# Fitting a nanobody to a halobacterial output domain, one change at a time

The target is a halobacterial output domain-containing protein from Haloarculaceae, and the sequence used here may be just one domain of it.

Target sequence: MPREPSDDDEQRGDPPGIVRAQIEPRSETADNEFLELVARLEGVDTTELPSLYREVNHTIENLFKTPPSSAAQMEVAFSYSGYRVTIDQRGNVKLVRVDDSGTA

The binder is a nanobody, a single antibody domain of 120 residues. Both chains are numbered sequentially.

Starting binder: QVQLQESGGGLVQPGGSLRLSCTASESLSSFDALGWYRQISGKERELVARIYTGSGRIDYSDSVKGRFTITRDNTKNTVYLQMNSLKRGDTAVYYCNAERDPSLVEIHIWGQGTQVTVSS

In silico complex, binder last:
Amino acid sequence: MPREPSDDDEQRGDPPGIVRAQIEPRSETADNEFLELVARLEGVDTTELPSLYREVNHTIENLFKTPPSSAAQMEVAFSYSGYRVTIDQRGNVKLVRVDDSGTA
Amino acid sequence: QVQLQESGGGLVQPGGSLRLSCTASESLSSFDALGWYRQISGKERELVARIYTGSGRIDYSDSVKGRFTITRDNTKNTVYLQMNSLKRGDTAVYYCNAERDPSLVEIHIWGQGTQVTVSS
């Protein structure tokens, strides 16, 4: 049974506001999977989210065009929809809620 | 594909010293920042030290200030972390990191990691 971020059990051990998820590491589908993940976290439709392309261009798509190797692991990090996001070449996603105090 | 090779980890007693090395397959000037992160077992990777290649600014985490020194040798494409006065709490896997920040996105390239163990 696949697990979604909302279905994760207590094994995470992470502080509140940290979410870990897995998306398929395919350039053709990754943007949509990521948007659906964020939409689920925010309780909205994906159409209500900021434009992913405007915020990060083809970053996620491009990350998955290069396979990981034992000598180098690539990761991308960016801010999106109130989260600090990290995605690695294997499709591991970490989302960290950004403090309101950092808005000034 | 950029490659990062780390070396210099090992077992050391409290109060001891180690020097980590990280050699990049490209010129260090091709990156915006170079540094070291560590992952203490059961925790997230955390910054240890970082050099910004343009300005030469160096950031250290508070937990290592005064004990650790980051340096670089551009002719060897190598970044070093000198670790002095090591404590048991410094036990971690240490990762070399190279960063490109092409606008709104940070692109990080990570080495494989090298284990540092501080034990009596």

Most of the action is in CDR3, the binder's third variable loop, whose far end runs beside a target strand. The backbones of binder residues E106, H108 and W110 hydrogen-bond to the backbones of target residues A77, E75 and Q73. The side chain of E106 also forms a salt bridge with the target's R84, while V105 rests against V56 and T59 on a target helix. I107 only grazes M74, E75 and V76.

The binder's framework helps too. E44 forms salt bridges with the target's R20 and K94, Q3 and L4 meet the loop residue A71, W110 also engages E75 through its side chain, and Q112 reaches S70.

Each step below alters the best design so far, the incumbent. Both the structures and the verdicts on binding are computed, not measured, so whether any of these designs really binds is unknown.

## I107→N

This step changes one CDR3 residue in the middle of the stretch facing the target strand. Grafting I107→N onto the incumbent is predicted to loosen its grip on the target severely. I107 makes light contact with the target's M74, E75 and V76, and with asparagine there the model no longer settles on a reliable pose. A likely reason is polarity: asparagine swaps a greasy side chain for a polar one beside M74 and V76. The incumbent stays as it is.

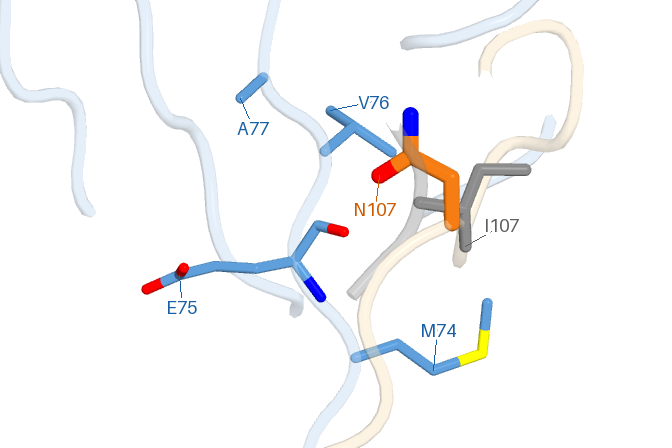
Binder change I107→N, laid onto the earlier design's pose, with the old side chain in gray, the new one in orange and target residues M74, E75, V76 and A77 in blue. Dashes in these pictures mark polar contacts in a single prediction; only those that persist from model to model count as bonds in the text.

## E106→Y and I107→S

Two neighboring CDR3 residues change together. Status of E106→Y with I107→S: predicted affinity is far below the incumbent's. E106 holds the target's A77 through its backbone and R84 through its charge, and I107 grazes M74, E75 and V76. Neither replacement can be placed with confidence. Tyrosine has no negative charge to offer R84, which may be part of the trouble, but the pair can't be separated here. The incumbent is kept.

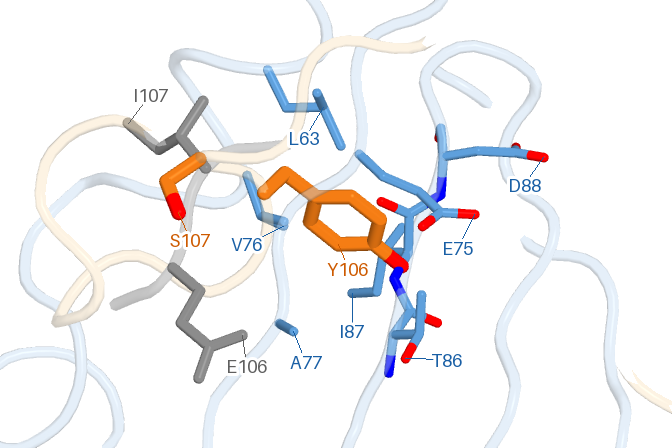
Binder changes E106→Y and I107→S, laid onto the earlier design's pose, near target residues E75, V76, A77 and T86.

## L104→K, I107→Y and H108→D

Three CDR3 residues change at once. The sequence containing L104→K, I107→Y and H108→D is predicted to bind the target much more loosely. In the incumbent, L104 brushes the target's E55, A77 and F78, I107 touches the M74 to V76 stretch, and the backbone of H108 bonds to that of E75. None of the three new residues has a dependable position. One plausible factor is that aspartate at 108 brings negative charge close to the target's E75. The incumbent doesn't change.

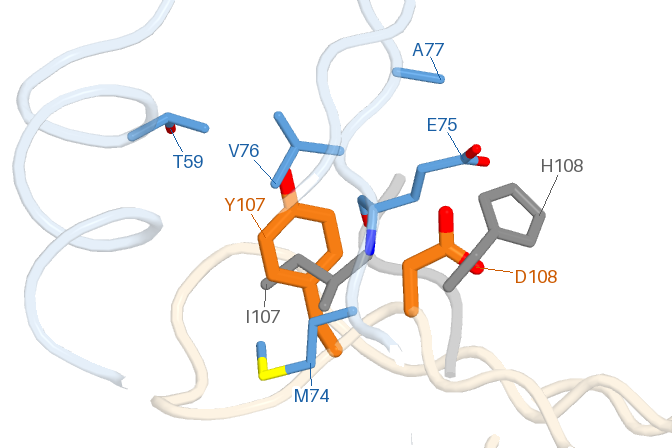
Binder changes I107→Y and H108→D, laid onto the earlier design's pose, near target residues T59, M74, E75, V76 and A77.

## P102→S

This change sits early in CDR3, at a residue with no lasting contact with the target. Probably, P102→S leaves the binder holding the target more tightly, as the model sees it. S102 doesn't touch the target either, but V105, three residues along, now also rests against the target's V76. Proline is the most rigid residue in a backbone, so serine may let the loop settle a little differently. P102→S is carried forward.

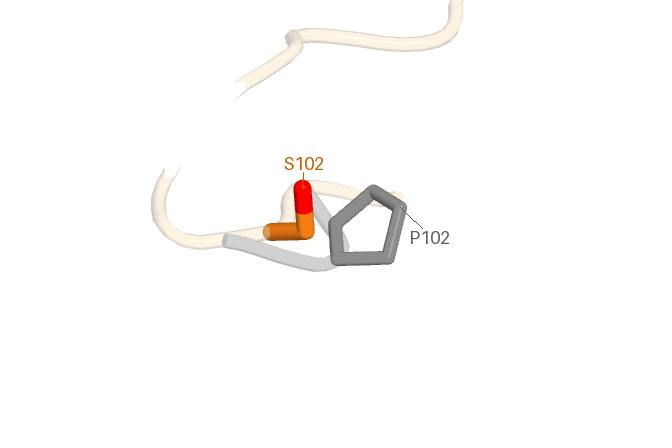
Binder change P102→S, with no target residue close enough to be drawn.

## L104→I and E106→Y

This step pairs a subtle swap with a drastic one. Grafting L104→I and E106→Y onto the incumbent is expected to weaken its grip on the target greatly. I104 still brushes E55, A77 and F78, much as leucine did. Y106 keeps the backbone hydrogen bond to A77 but loses the salt bridge with R84, and I107's new contact with M74 doesn't make up the difference. The lost charge pair is the clearest change, though the two edits arrive together. The incumbent stands.

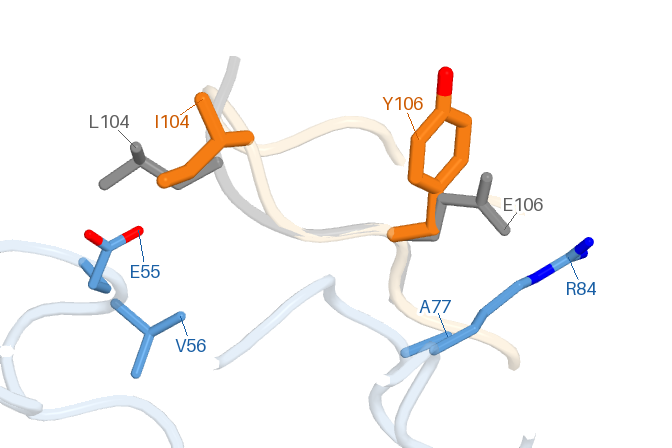
Binder changes L104→I and E106→Y near target residues E55, V56, A77 and R84.

## I107→M and H108→P

Both changes fall where CDR3 runs beside the target strand. Status of I107→M with H108→P: affinity is predicted to drop steeply against the incumbent. I107's light touches on M74, E75 and V76 and H108's backbone bond to E75 give way to a complex the model can't place with confidence. Methionine is still greasy, so proline is the likelier culprit: its ring restricts the backbone exactly where the backbone does the holding. That remains an inference, and the incumbent is unchanged.

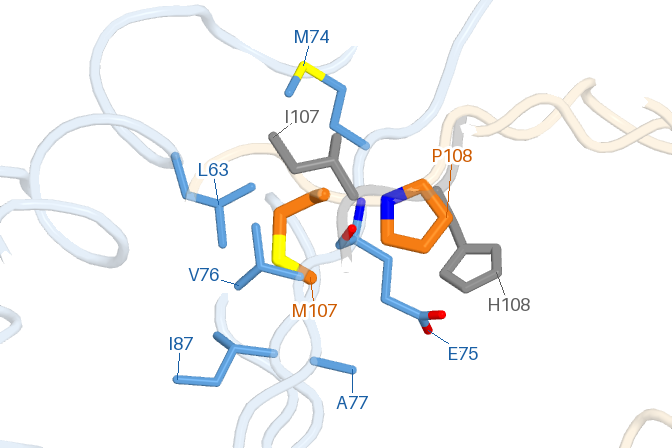
Binder changes I107→M and H108→P, laid onto the earlier design's pose, near target residues M74, E75, V76 and A77.

## L104→P and V105→T

Here the changes fall on the part of CDR3 that faces the target's helix. The sequence containing L104→P and V105→T is predicted to bind the target more loosely. Oddly, the contacts look healthy. P104 brushes the same four residues as before (E55, V56, A77 and F78), and T105 trades V76 for V56 and F78 while keeping T59. I107 now meets M74, and Q112 gains contacts with S70 and A71. The contacts don't explain the loss, and the incumbent stays.

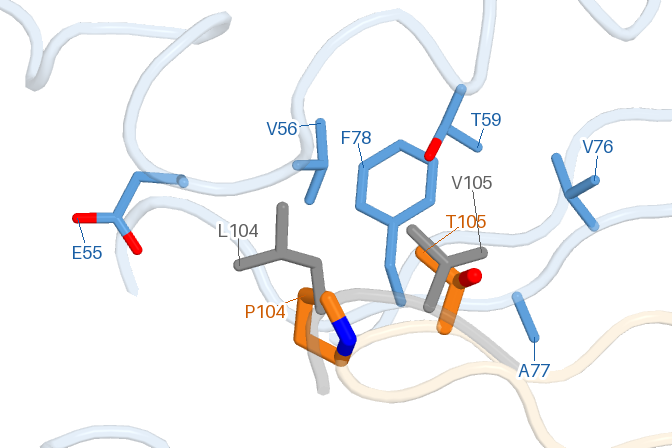
Binder changes L104→P and V105→T near target residues E55, V56, T59, V76, A77 and F78.

## L104→D

This step tests position 104 alone, replacing a greasy residue with a negatively charged one. Probably, L104→D leaves the binder holding the target about as tightly as before, according to the prediction. L104 only skims E55, V56, A77 and F78, and D104 skims the same set without V56. So light a contact seems to leave little to lose, even with aspartate near the target's own acidic E55. With no gain to show, the change is not carried forward.

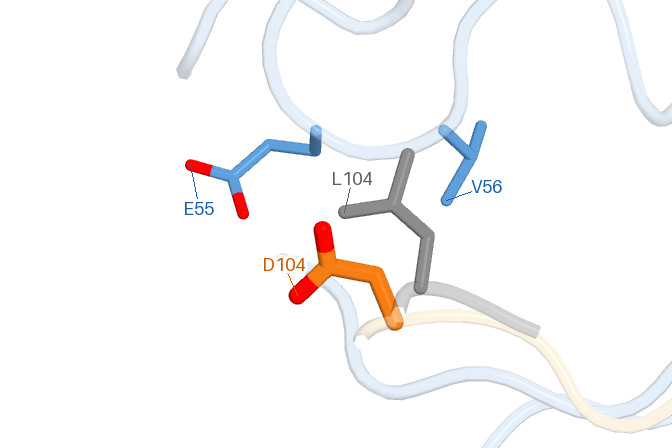
Binder change L104→D near target residues E55 and V56.

## D101→Y

Position 101 lies early in CDR3, away from the target. Grafting D101→Y onto the incumbent is predicted to loosen its grip on the target. Neither the aspartate nor the tyrosine makes a lasting contact, and the one recorded difference looks favorable: Q112's side chain now hydrogen-bonds to the backbone of S70. Nothing at the interface accounts for the decline. The larger aromatic residue may disturb the loop itself, but that is a guess. The incumbent remains.

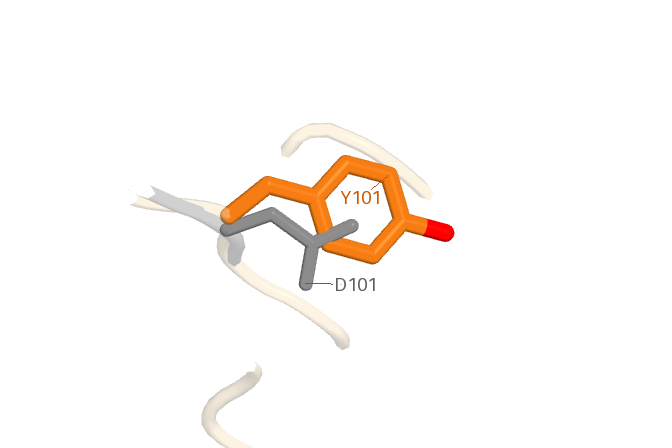
Binder change D101→Y, with no target residue close enough to be drawn.

## E99→L and S103→G

Two more CDR3 residues change, both out of reach of the target. Status of E99→L with S103→G: predicted affinity is improved over the incumbent. Neither position touches the target before or after, and V105 even gives up its contact with V76. The interface therefore offers no reason for the gain. It may come from how the loop holds its shape, since glycine is the most flexible residue and leucine removes a charge, but nothing here separates the two. Both changes are carried forward.

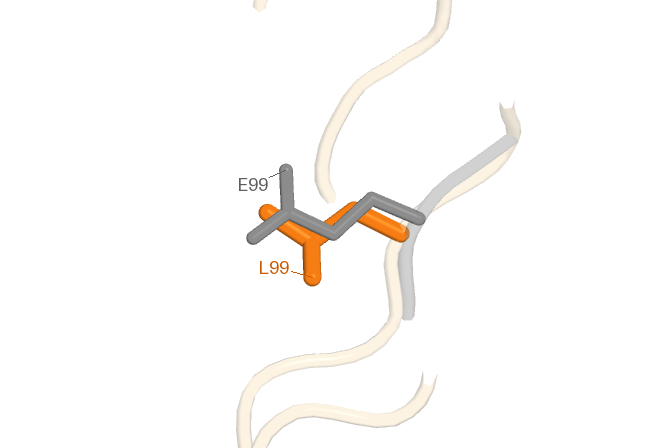
Binder change E99→L, with no target residue close enough to be drawn.

## L104→D, I107→L and I109→L

L104→D returns, now joined by two swaps between greasy residues of equal size. The sequence containing L104→D, I107→L and I109→L is predicted to bind the target more tightly. D104 grazes E55, A77 and F78, just as leucine did. The difference lies at the other two positions: I107 and I109 only skimmed the strand around M74, whereas L107 and L109 both rest firmly against M74. Since L104→D made little difference alone on an earlier incumbent, the leucines are the likelier source of the gain, though which one matters more is unknown. All three changes are carried forward.

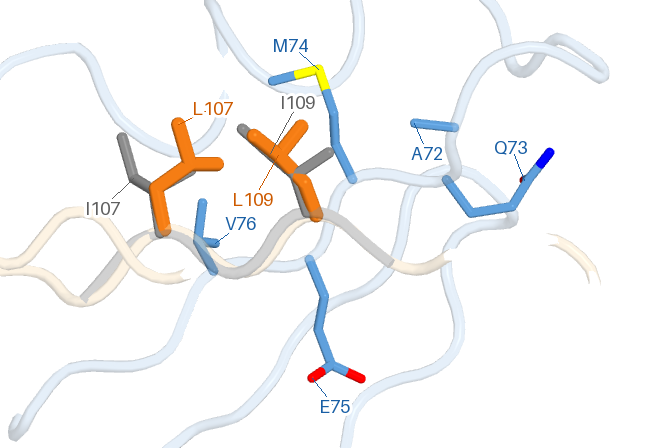
Binder changes I107→L and I109→L near target residues A72, Q73, M74, E75 and V76.

## V105→I and L109→S

V105 now rests against V56, T59 and V76, and L109 against M74. Probably, V105→I with L109→S leaves the binder holding the target less tightly, in the model's estimate. I105 keeps V56 and T59 but loses V76, while S109 merely skims Q73 and M74. Serine is small and polar, so it has little to offer a greasy methionine. Either change could contribute, and the incumbent stays.

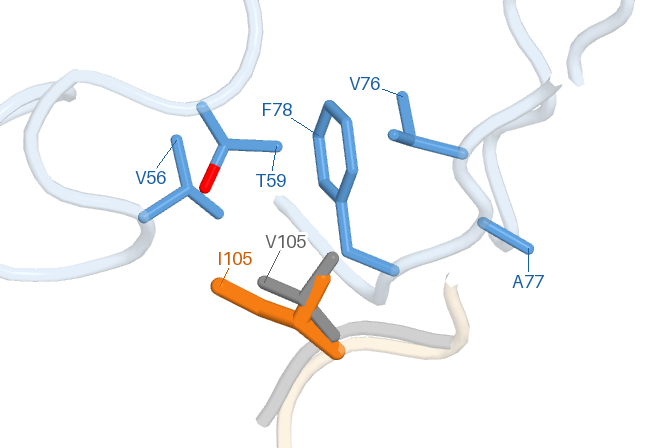
Binder change V105→I near target residues V56, T59, V76, A77 and F78.

## E106→N, H108→Q and L109→S

This step alters three residues along the stretch of CDR3 beside the target strand. Grafting E106→N, H108→Q and L109→S onto the incumbent is predicted to loosen its grip on the target drastically. At stake are E106's bond to A77 and salt bridge with R84, H108's backbone bond to E75, and L109's contact with M74. None of the replacements has a trustworthy position. Asparagine is close to glutamate in character but carries no charge for R84, which may matter here. The incumbent is retained.

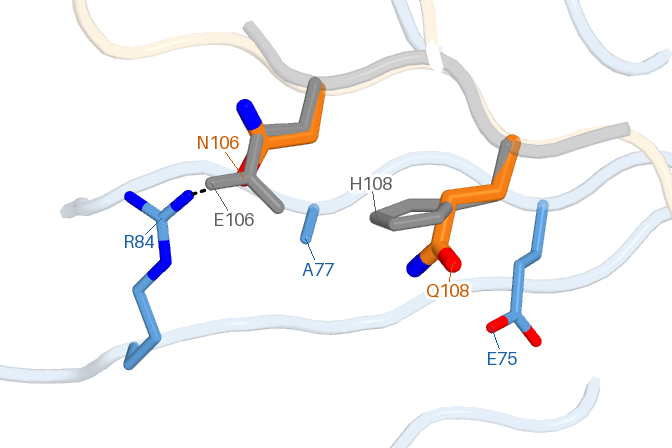
Binder changes E106→N and H108→Q near target residues E75, A77 and R84.

## V105→A and E106→S

Two adjacent contact residues are cut down in size. Status of V105→A with E106→S: affinity is predicted to fall far below the incumbent's. A105 only grazes T59, A77 and F78, where valine rested against V56, T59 and V76. S106 keeps the backbone bond to A77 but has no charge to pair with R84. A smaller greasy surface and a missing salt bridge both fit the result, and their shares can't be told apart. The incumbent holds.

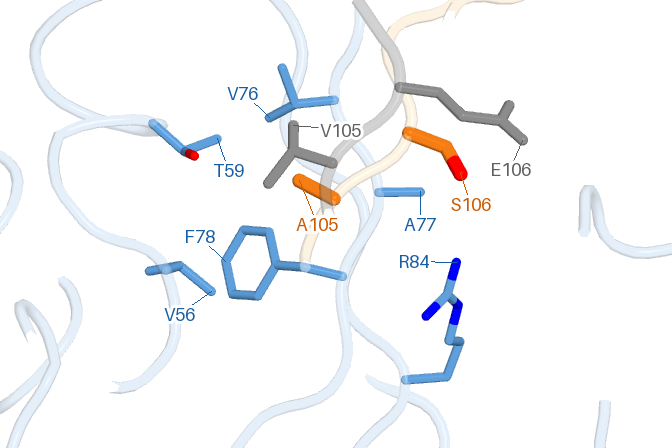
Binder changes V105→A and E106→S near target residues V56, T59, V76, A77, F78 and R84.

## D104→T, L107→K and L109→V

All three of these positions were altered in the incumbent's latest update. The sequence containing D104→T, L107→K and L109→V is predicted to bind the target far more loosely. D104 only brushes E55, A77 and F78, but L107 and L109 both rest on M74, and the model finds no dependable pose for any replacement. Lysine puts a positive charge where a greasy side chain met M74, a plausible cause that this step doesn't isolate. The incumbent stays put.

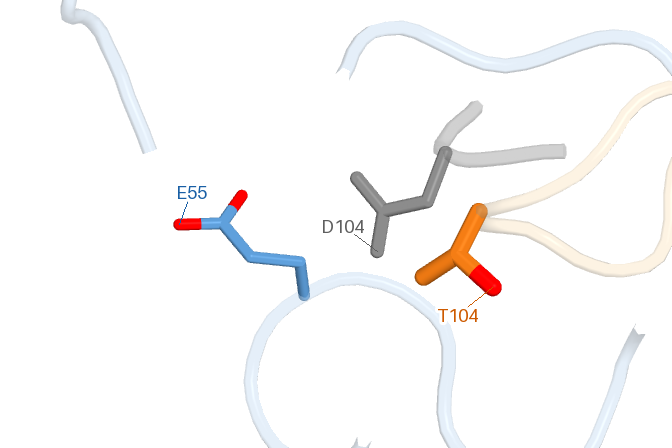
Binder change D104→T, laid onto the earlier design's pose, near target residue E55.

## E106→V and L107→Y

This step replaces a charged residue with a greasy one and a leucine with an aromatic. Probably, E106→V with L107→Y leaves the binder holding the target less tightly, on the model's evidence. V106 keeps the backbone bond to A77 but not the salt bridge with R84. Y107 shifts from M74 to V76, L109 picks up A72, and L4 loses its backbone bond to A71. The missing charge at 106 is again a reasonable suspect, with tyrosine's part unresolved. The incumbent is kept.

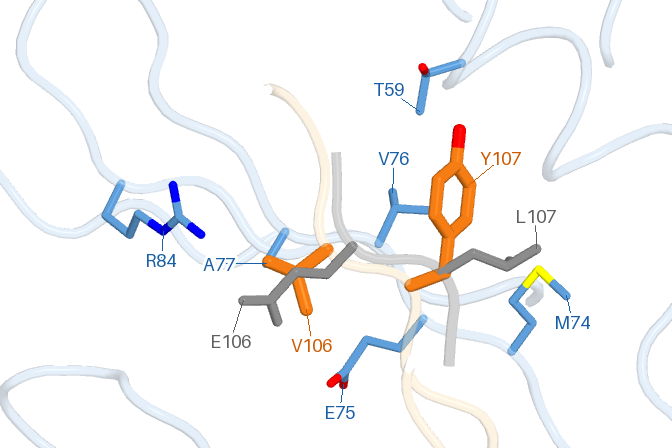
Binder changes E106→V and L107→Y near target residues T59, M74, E75, V76, A77 and R84.

## D104→E, E106→S and L107→Y

Tyrosine appears at 107 once more, this time with changes at 104 and 106. Grafting D104→E, E106→S and L107→Y onto the incumbent is predicted to weaken its grip on the target heavily. E104 brushes the same residues as aspartate did and keeps the negative charge. S106 holds A77 through its backbone but drops R84, and Y107 again rests on V76 instead of M74. The lost salt bridge offers a likely reason, though not a proven one. The incumbent is unchanged.

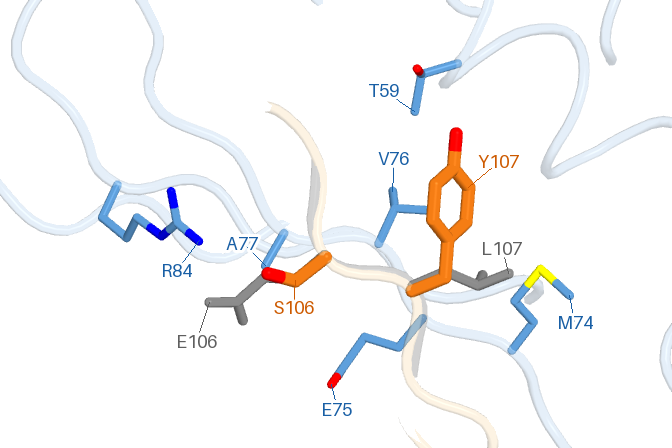
Binder changes E106→S and L107→Y near target residues T59, M74, E75, V76, A77 and R84.

## Where the design ends up

The best design overall is the one that took in L104→D, I107→L and I109→L, on top of P102→S, E99→L and S103→G. It is predicted to bind far better than the starting binder, and its modelled interface is a confident one.

Final binder: QVQLQESGGGLVQPGGSLRLSCTASESLSSFDALGWYRQISGKERELVARIYTGSGRIDYSDSVKGRFTITRDNTKNTVYLQMNSLKRGDTAVYYCNALRDSGDVELHLWGQGTQVTVSS

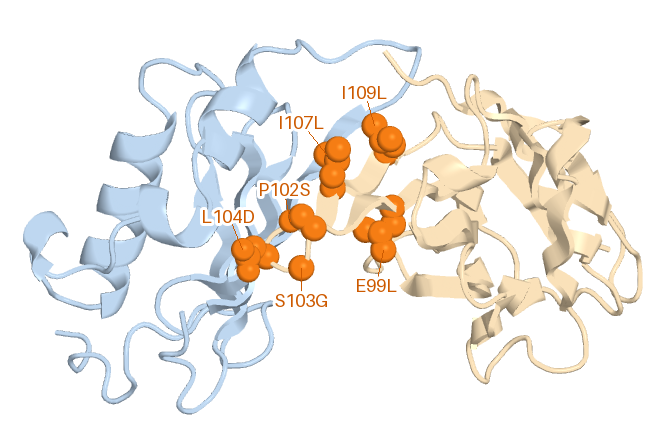
The whole final complex, with the target in pale blue, the binder in pale orange and the side chains that differ from the start as orange spheres.

## What this target wants from a binder

The predictions favor a CDR3 that runs beside the target strand from Q73 to F78 and holds it by backbone hydrogen bonds at 106, 108 and 110. Position 108 contributes through its backbone, yet aspartate, proline and glutamine there all appear in steps that fare far worse. Each had company, so keeping histidine is the cautious choice.

Position 106 favors glutamate, whose negative charge pairs with the target's R84. Tyrosine, asparagine, serine and valine all lose that charge, and every step containing one is predicted to be weaker, though none tests 106 alone.

Positions 107 and 109 favor leucine, which rests against M74. Asparagine at 107 is harmful by itself. Serine, lysine and tyrosine at 107, and serine at 109, appear only in weaker combinations. Greasiness alone is no guarantee, since methionine at 107 and valine at 109 also turn up in failing sets.

Position 105 favors valine, set against V56, T59 and V76. Threonine, isoleucine and alanine all come with losses, always alongside another change. Position 104 is more forgiving: aspartate alone costs little, and its contacts stay light whenever the pose is clear.

Residues that never touch the target still count. Serine at 102 helps, tyrosine at 101 hurts, and leucine at 99 with glycine at 103 helps as a pair, for reasons the contacts don't show. The framework contacts, including E44's salt bridges with R20 and K94, are never put to the test, so the safest course is to leave them alone.